Mutational analysis of a nanobody designed against a RelE/ParE family toxin

The target is a type II toxin-antitoxin system RelE/ParE family toxin from Micrococcales, possibly a single domain of it.

Target sequence: MTTNQNWDVQVLPTAAKTMKKLDPQVLRRIRKDINQLRTVEEPWKACKALSGPLAGYWRRRVGDYRLIMYFERNQLVIVLTDVGHRSSIYS

Starting nanobody (VHH), numbered sequentially along the chain: QVQLQESGGGLVQPGGSLRLSCAASGSTISRNIVGWYRQAPGKQREPVAISLSEGYTDYAEPVKGRFTISRDNAQNKVYLQMNSLKPEDTAVYYCWLFEKKEIKYSWGQGTQVTVSS

A model of the two together, with the target as the first chain:
């Protein structure tokens, strides 16, 4: 459910480096997904929580790629920590 | 399968320093998230440090400014530099690795750190 939120997005260097190397069509899809996520009041509800030492981090699937992120909720910031291909065949 | 082996624990006086090392095999640390946990006798295990990527780290409040996590991707090792050690830092320290592809943790056996006069 879109609530007209406008979360800021910070992309960590490792995630940014991966995104720069992606096929343009894949990158557009990931950027579109992130832009849609920015408009959600509680974006973590559209993600899967990690447990254990990474409790507080979330993962989200976009095609063959996985996004790992966390949320600075007081500042309304989505921090994209990693982007990676889900298949070992193409890694 | 991933194996983690810690070393560098021991007995040290308050105010001293130790450097823990964690050698990884079966997976590369450069593509994964790594960190350290500790467990003192009779207490729940607690986070110490996380390395999310090369140069992005997070620390538990009791160790901020005193402990530093780092990576050596070429040797596939993780380190924890512990400075200004206090008796309350006495614990078994575990390294861990999170495989982002497999959504799976691997844990080391632990290394004892004892801070005592």
């Amino acid at each position: 459910m879109t609530t007209n939120q406008n979360w800021d997005v910070q992309v960590l260097p490792t995630a940014a480096k991966t995104m720069k190397k992606l096929d343009p069509q894949v990158l557009r899809r990931i950027r579109k997904d992130i832009n849609q996520l920015r408009t959600v009041e509680e974006p973590w509800k559209a993600c899967k929580a990690l447990s254990g030492p990474l409790a507080g981090y979330w993962r989200r699937r976009v095609g063959d790629y996985r996004l790992i992120m966390y949320f600075e909720r007081n500042q309304l910031v989505i921090v994209l920590t990693d982007v990676g291909h889900r298949s070992s065949i193409y890694s | 399968q991933v194996q983690l082996q810690e070393s560098g624990g021991g007995l040290v006086q308050p105010g001293g320093s130790l450097r823990l090392s964690c050698a990884a095999s079966g997976s590369t640390i450069s593509r994964n998230i790594v960190g350290w946990y500790r467990q003192a006798p009779g207490k729940q295990r607690e986070p110490v440090a996380i390395s999310l990527s090369e140069g992005y780290t997070d620390y538990a409040e009791p160790v901020k400014g005193r402990f530093t996590i780092s990576r050596d991707n070429a040797q596939n090792k993780v380190y924890l530099q512990m400075n200004s050690l206090k008796p309350e830092d006495t614990a078994v320290y575990y390294c861990w690795l999170f495989e982002k592809k497999e959504i799976k943790y691997s844990w080391g056996q632990g290394t004892q750190v004892t801070v005592s006069s």

All structures and binding outcomes here are computational predictions, not measurements.

1. The first variant carries Glu54→Thr in CDR2, where the glutamate only grazes target Thr14. For this mutation, predicted binding gets worse. The variant has no reliably modelled pose, so contacts cannot explain the loss. The starting design remains the parent sequence.

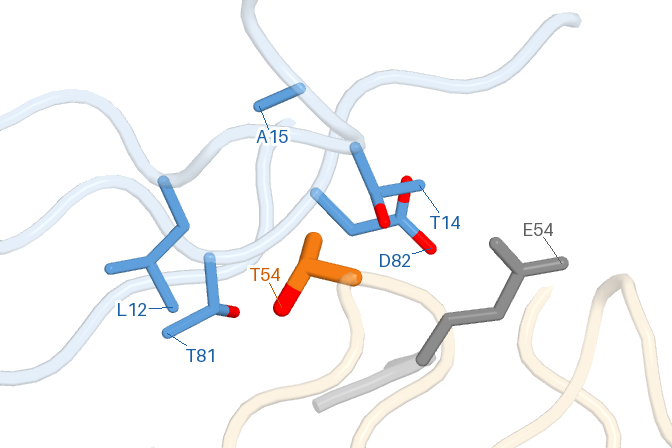
Glu54→Thr overlaid on the starting pose near target Thr14 and Asp82, with the old side chain gray, the new one orange and target residues blue. These views use one predicted model apiece and draw its polar contacts as dashes; the text counts only contacts that most of the models share.

2. Lys100→Phe replaces a CDR3 lysine that lies against target Ile68 and forms a salt bridge with target Asp82. If this mutation is made, binding is predicted to be better. The ring gives up the salt bridge but keeps the packing and extends it to target Val83 and Gly84, suggesting that covering this partly nonpolar surface matters more than pairing charges. Phe100 is carried forward.

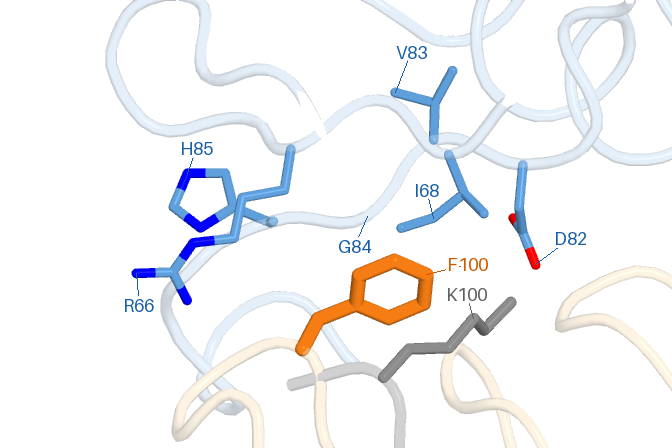
Lys100→Phe with target Ile68, Asp82, Val83 and Gly84.

3. Lys101→Arg and Ile103→Glu are introduced together in CDR3. Lys101 touches target Arg86 and makes a backbone hydrogen bond to target Arg66, while Ile103 rests on target Arg59 and Arg66. Edited this way, the binder is expected to bind more strongly. Arg101 keeps only the Arg86 contact, and Glu103 forms salt bridges with target Arg59, Arg61 and Arg66. Charge complementarity is a plausible cause, although this variant does not separate the mutations. Both are retained.

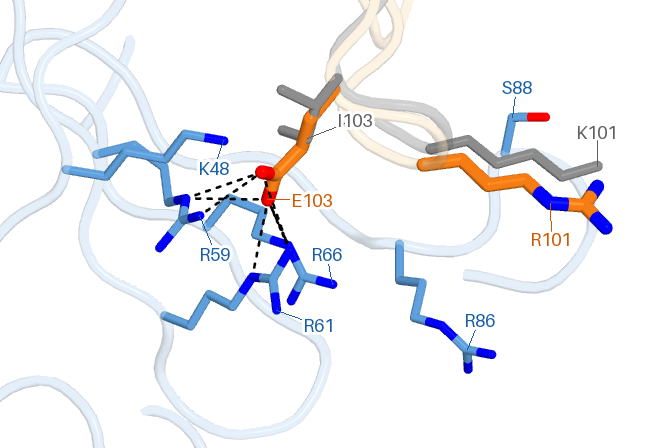
Lys101→Arg and Ile103→Glu with target Arg59, Arg61, Arg66 and Arg86.

4. Ser53→Lys alters a CDR2 serine that hydrogen-bonds to target Asp82 through both backbone and side chain. The mutation compromises predicted affinity. Lysine forms a salt bridge with Asp82 and a hydrogen bond to the backbone of target Val83, but these apparently do not replace the serine's short-range bonds. Ser53 stays.

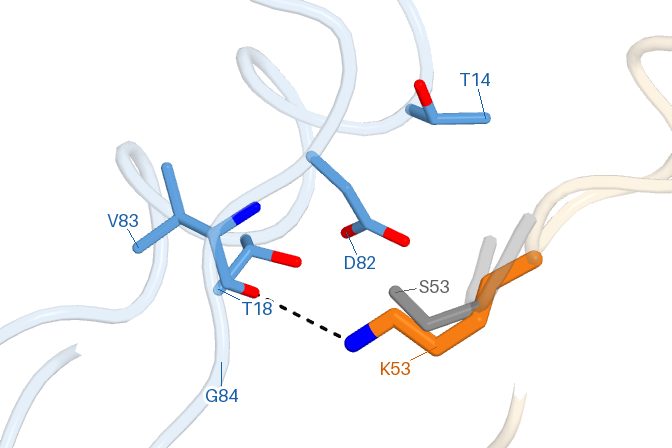
Ser53→Lys with target Asp82 and Val83.

5. Leu52→Phe enlarges a CDR2 residue in contact with target Thr14, Thr81 and Asp82. With this mutation, modelled binding comes out stronger than for the parent sequence. The ring keeps those neighbors and also reaches target Leu54 and Tyr57, probably filling a hydrophobic space more completely. This variant becomes the parent sequence.

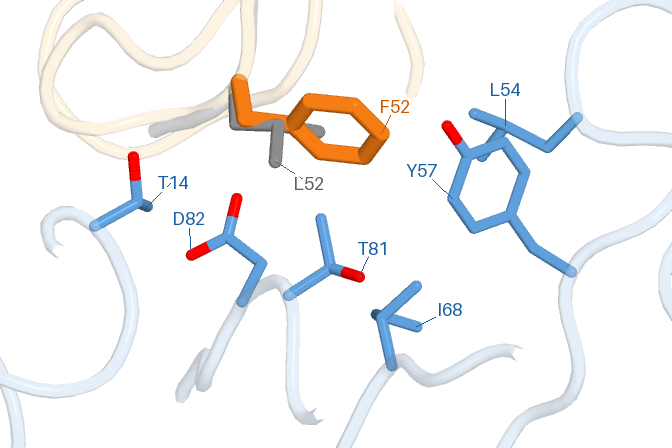
Leu52→Phe with target Leu54, Tyr57, Thr81 and Asp82.

6. Arg31→Lys shortens a CDR1 residue that hydrogen-bonds to the backbone of target Tyr90 and touches target Ser91. The substitution does not move predicted binding appreciably. Lysine loses the hydrogen bond and only brushes Ser91, so these contacts at the target's C-terminus seem to contribute little. The parent sequence is unchanged.

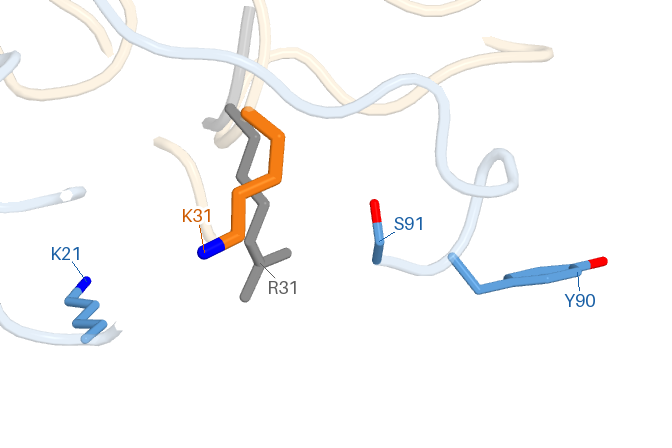
Arg31→Lys with target Tyr90 and Ser91.

7. Trp96→Ile is paired with Phe100→Tyr in CDR3. Trp96 covers target Pro53 and Leu54, and Phe100 lies against target Arg66, Ile68, Asp82 and Gly84. When it comes to this pair, computed binding gets worse. Ile96 no longer reaches Leu54, while Tyr100 keeps most of its packing and hydrogen-bonds to Asp82. Lost hydrophobic cover or the cost of burying a hydroxyl could be responsible. Neither mutation is kept.

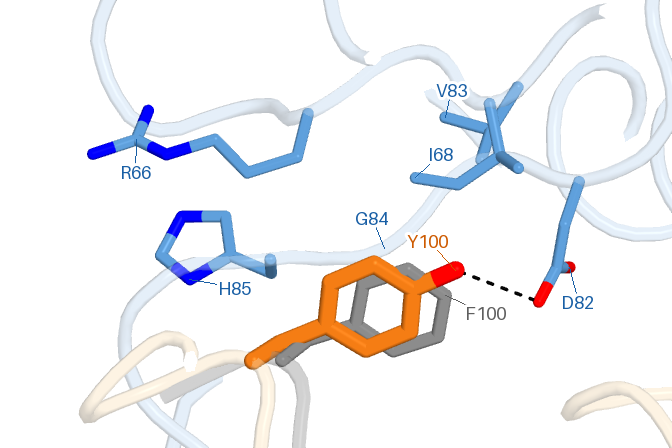
Phe100→Tyr with target Arg66, Ile68, Asp82 and Gly84.

8. Ser53→Glu again replaces the serine bonded to target Asp82. If this change is made, predicted binding is poorer. The backbone hydrogen bond survives, but the side-chain bond is lost and a negative charge now sits beside Asp82. Since lysine also fares worse, the site appears to prefer a small, neutral hydrogen-bond donor. The serine is retained.

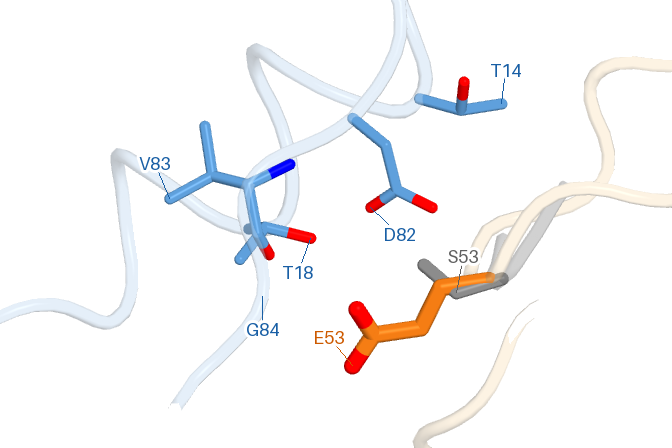
Ser53→Glu with target Asp82 and Val83.

9. Tyr105→Lys removes a CDR3 ring that packs against target Pro53 and Leu54 and hydrogen-bonds to the backbone of target Ser51 and Leu54. So edited, the binder is predicted to bind far less strongly. Lysine still contacts Ser51 and Pro53 but loses Leu54 entirely. A flexible, charged chain probably cannot reproduce the tyrosine's combination of flat surface and well-placed hydroxyl. Tyr105 stays.

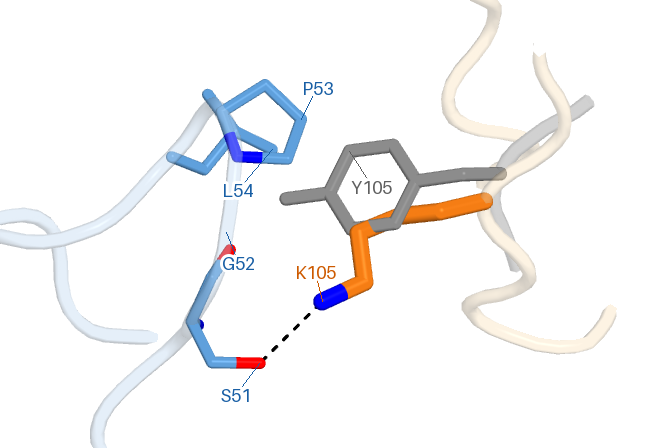
Tyr105→Lys with target Ser51, Pro53 and Leu54.

10. Tyr56→Phe in CDR2 accompanies Phe98→Gln in CDR3. Tyr56 touches target Leu12 and Thr81 and makes a backbone hydrogen bond to target Thr14, while Phe98 rests on target Leu54. The double mutation severely compromises predicted affinity. Phe56 preserves the tyrosine's contacts, whereas Gln98 all but loses Leu54, and Glu103 loses its salt bridge to target Arg61. Uncovering Leu54 is a likely contributor, though neither mutation is tested alone. Both are discarded.

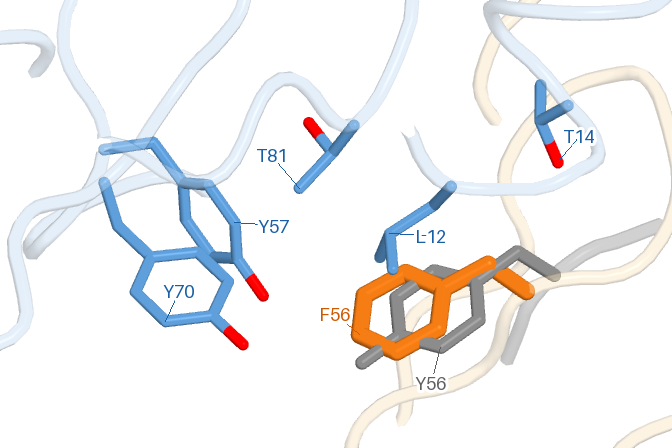
Tyr56→Phe with target Leu12, Thr14 and Thr81.

11. Glu103→Arg reverses the charge of the residue paired with target Arg59, Arg61 and Arg66. With it, modelled binding comes out far weaker than for the parent sequence. The salt bridges vanish and the new positive charge lies near Arg59 and Arg66, presumably turning attraction into repulsion. Glu103 is kept.

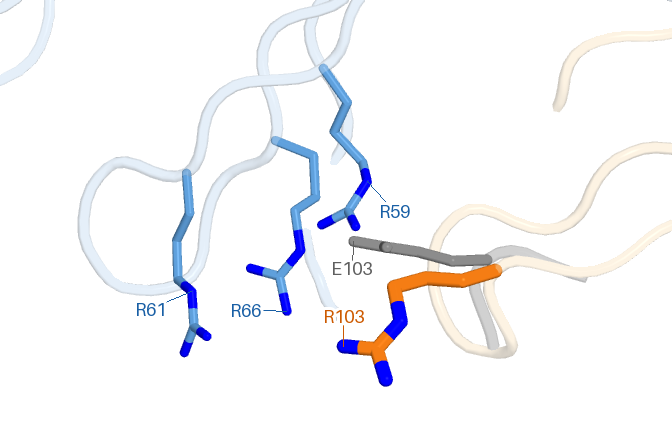
Glu103→Arg with target Arg59, Arg61 and Arg66.

12. Glu54→Asn changes a residue that now rests against target Thr14 and Lys17. This mutation leaves predicted binding about where it was. Asparagine hydrogen-bonds to target Thr14, Asp82 and the Thr81 backbone, but binder Phe52 and Tyr56 lose contact with Thr14, and Phe100 with Asp82. Gains and losses may cancel. The parent sequence stands.

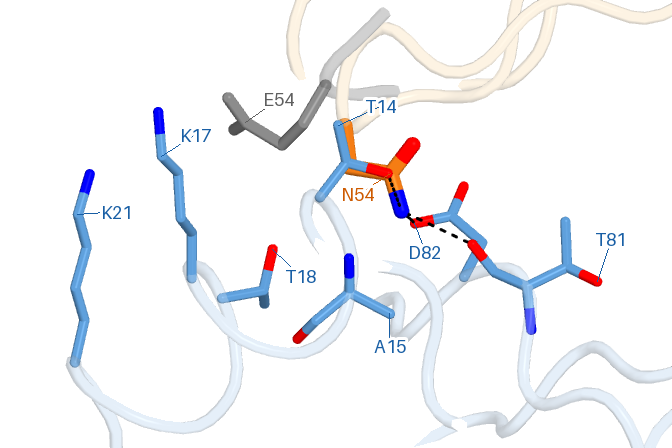
Glu54→Asn with target Thr14, Lys17, Thr81 and Asp82.

13. Arg101→Lys is combined with Tyr105→Arg. Arg101 touches target Arg86, and Tyr105 engages the target loop from Ser51 to Leu54. For this combination, computed binding gets worse. Lys101 keeps the Arg86 contact, while Arg105 holds Ser51 and Pro53 but loses Leu54. The resemblance to variant 9 points to the missing tyrosine, although position 101 may also contribute. Neither change is adopted.

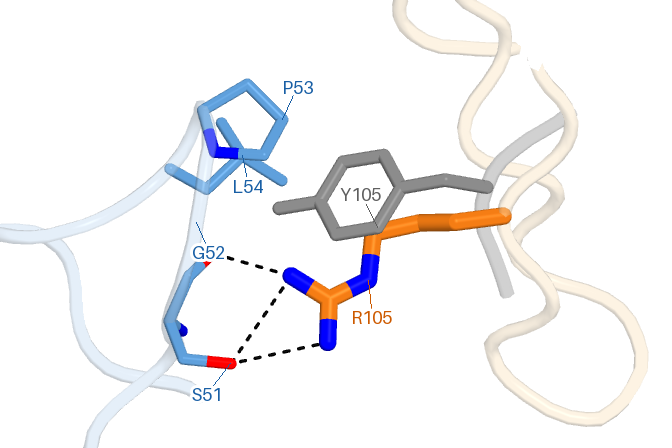
Tyr105→Arg with target Ser51, Pro53 and Leu54.

14. Phe100→Trp enlarges the ring lying against target Arg66, Ile68, Asp82 and Gly84. If it is made, binding is predicted to be comparable. Tryptophan keeps these contacts and adds target Val83, so the site seems to accept a larger ring without rewarding it. Phe100 remains.

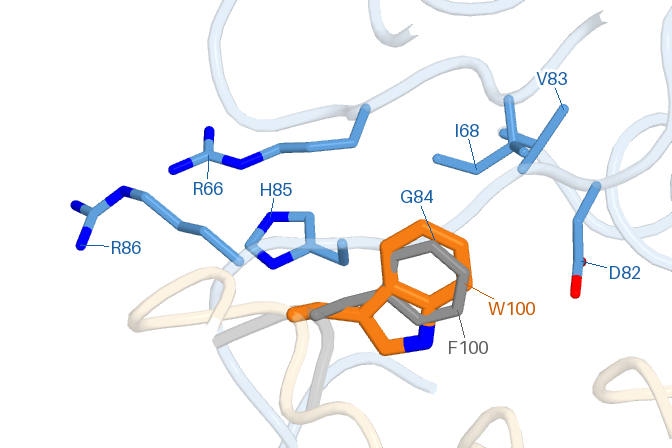
Phe100→Trp with target Arg66, Ile68, Asp82, Val83 and Gly84.

15. Glu54→Thr and Asp58→Pro are made together in CDR2. Glu54 touches target Thr14 and Lys17, and Asp58 hydrogen-bonds to target Tyr57. With these edits, the binder is expected to bind more strongly. Thr54 settles against target Thr14, Ala15 and Asp82 and hydrogen-bonds to the backbone of target Thr81, while Pro58 has little contact with Tyr57. Glu54→Thr alone is unfavorable in variant 1, so the difference may reflect the proline's backbone restraint, the mutations acquired since, or both. The pair is carried forward.

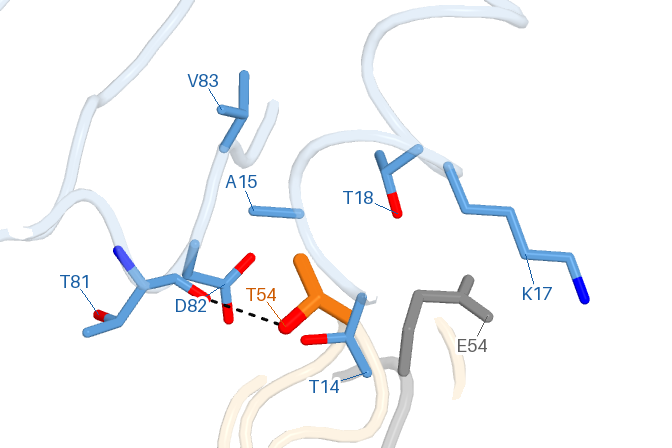
Glu54→Thr with target Thr14, Ala15, Thr81 and Asp82.

16. Glu103→Val removes the carboxylate that bridges target Arg59, Arg61 and Arg66. The mutation lowers predicted affinity. Valine merely rests against Arg59. The loss is smaller than with arginine, consistent with a basic patch that favors a negative charge over a neutral residue and strongly disfavors a positive one. Glu103 stays.

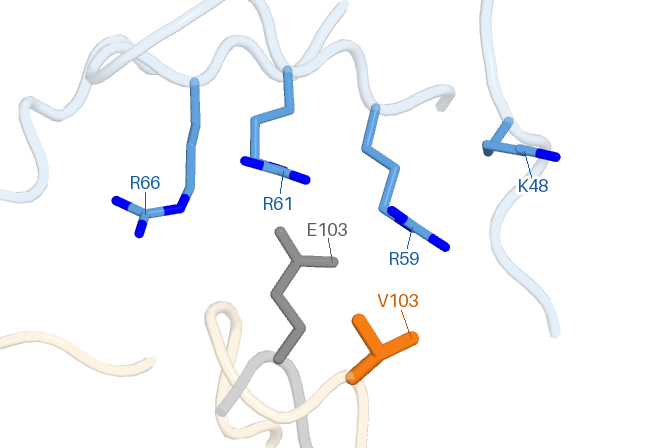
Glu103→Val with target Arg59, Arg61 and Arg66.

17. Phe52→Trp enlarges the ring seated among target Leu54, Tyr57, Thr81 and Asp82. With tryptophan, modelled binding comes out weaker than for the parent sequence. The indole additionally reaches target Ile68, but binder Thr54 loses its hydrogen bond to Thr81 and Phe100 its contact with Asp82. The extra bulk may displace neighboring residues. The mutation is not kept.

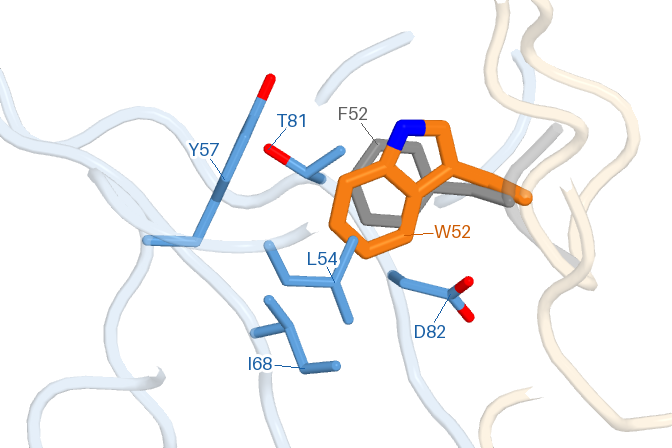
Phe52→Trp with target Leu54, Tyr57, Ile68, Thr81 and Asp82.

18. Phe52→Leu restores the starting residue at this same site. The reversion impairs predicted binding. Leucine keeps target Thr81 and Asp82 but falls short of target Leu54 and Tyr57. Together with variants 5 and 17, this suggests a space best matched by phenylalanine, which is retained.

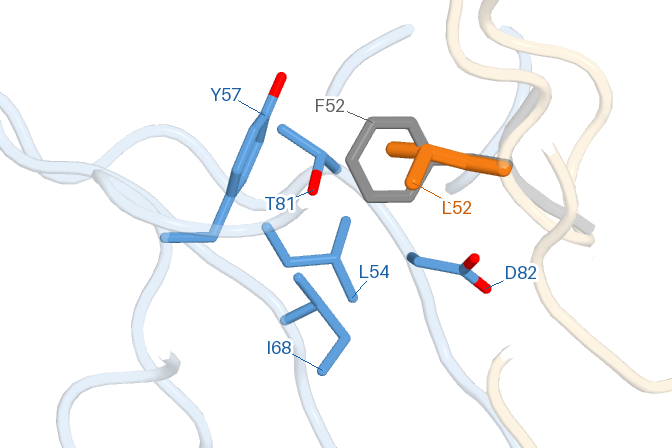
Phe52→Leu with target Leu54, Tyr57, Thr81 and Asp82.

19. Thr28→Met changes a CDR1 residue that only skims target Tyr90. In this case, computed binding stays about the same. Methionine makes no persistent contact with the target, as expected for a peripheral position. The parent sequence is unchanged.

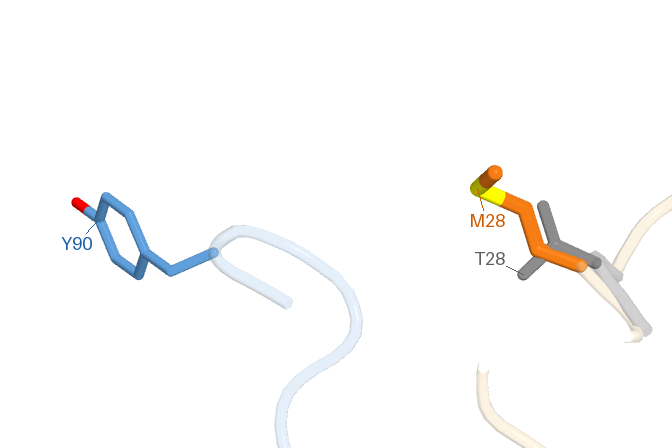
Thr28→Met with target Tyr90.

The best design is variant 15, which carries Leu52→Phe, Glu54→Thr, Asp58→Pro, Lys100→Phe, Lys101→Arg and Ile103→Glu. It has a confidently modelled interface and is predicted to bind far better than the starting design.

Final sequence: QVQLQESGGGLVQPGGSLRLSCAASGSTISRNIVGWYRQAPGKQREPVAISFSTGYTPYAEPVKGRFTISRDNAQNKVYLQMNSLKPEDTAVYYCWLFEFREEKYSWGQGTQVTVSS

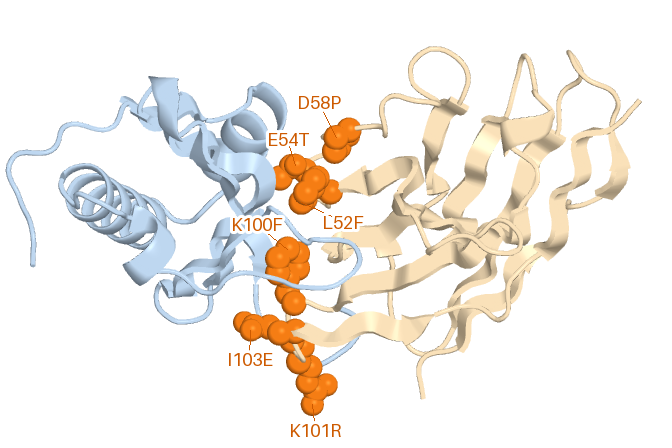
The final complex, with the target pale blue, the binder pale orange and side chains that differ from the start shown as orange spheres.

The predictions favor a binder that covers target Pro53 and Leu54 with hydrophobic, mostly aromatic side chains. Binder Ile33, Tyr37, Ile50, Trp96, Phe98, Tyr105 and Trp107 do this, with Tyr105 also hydrogen-bonding to the loop's backbone. Variants that put a basic residue at 105 or shrink 96 or 98 are all disfavored, although the last two positions are changed only alongside others.

Across the target's strands, the predictions favor phenylalanine at binder position 52, phenylalanine or tryptophan at 100, a small hydrogen-bonding serine at 53 facing target Asp82, and glutamate at 103 facing target Arg59, Arg61 and Arg66. Thr54 and Pro58 are favored as a pair in this background, while positions 28 and 31 tolerate the changes tried. The main things to avoid are a positive charge at 103, long charged side chains at 53, a smaller or bulkier residue at 52, and any loss of aromatic cover over target Leu54.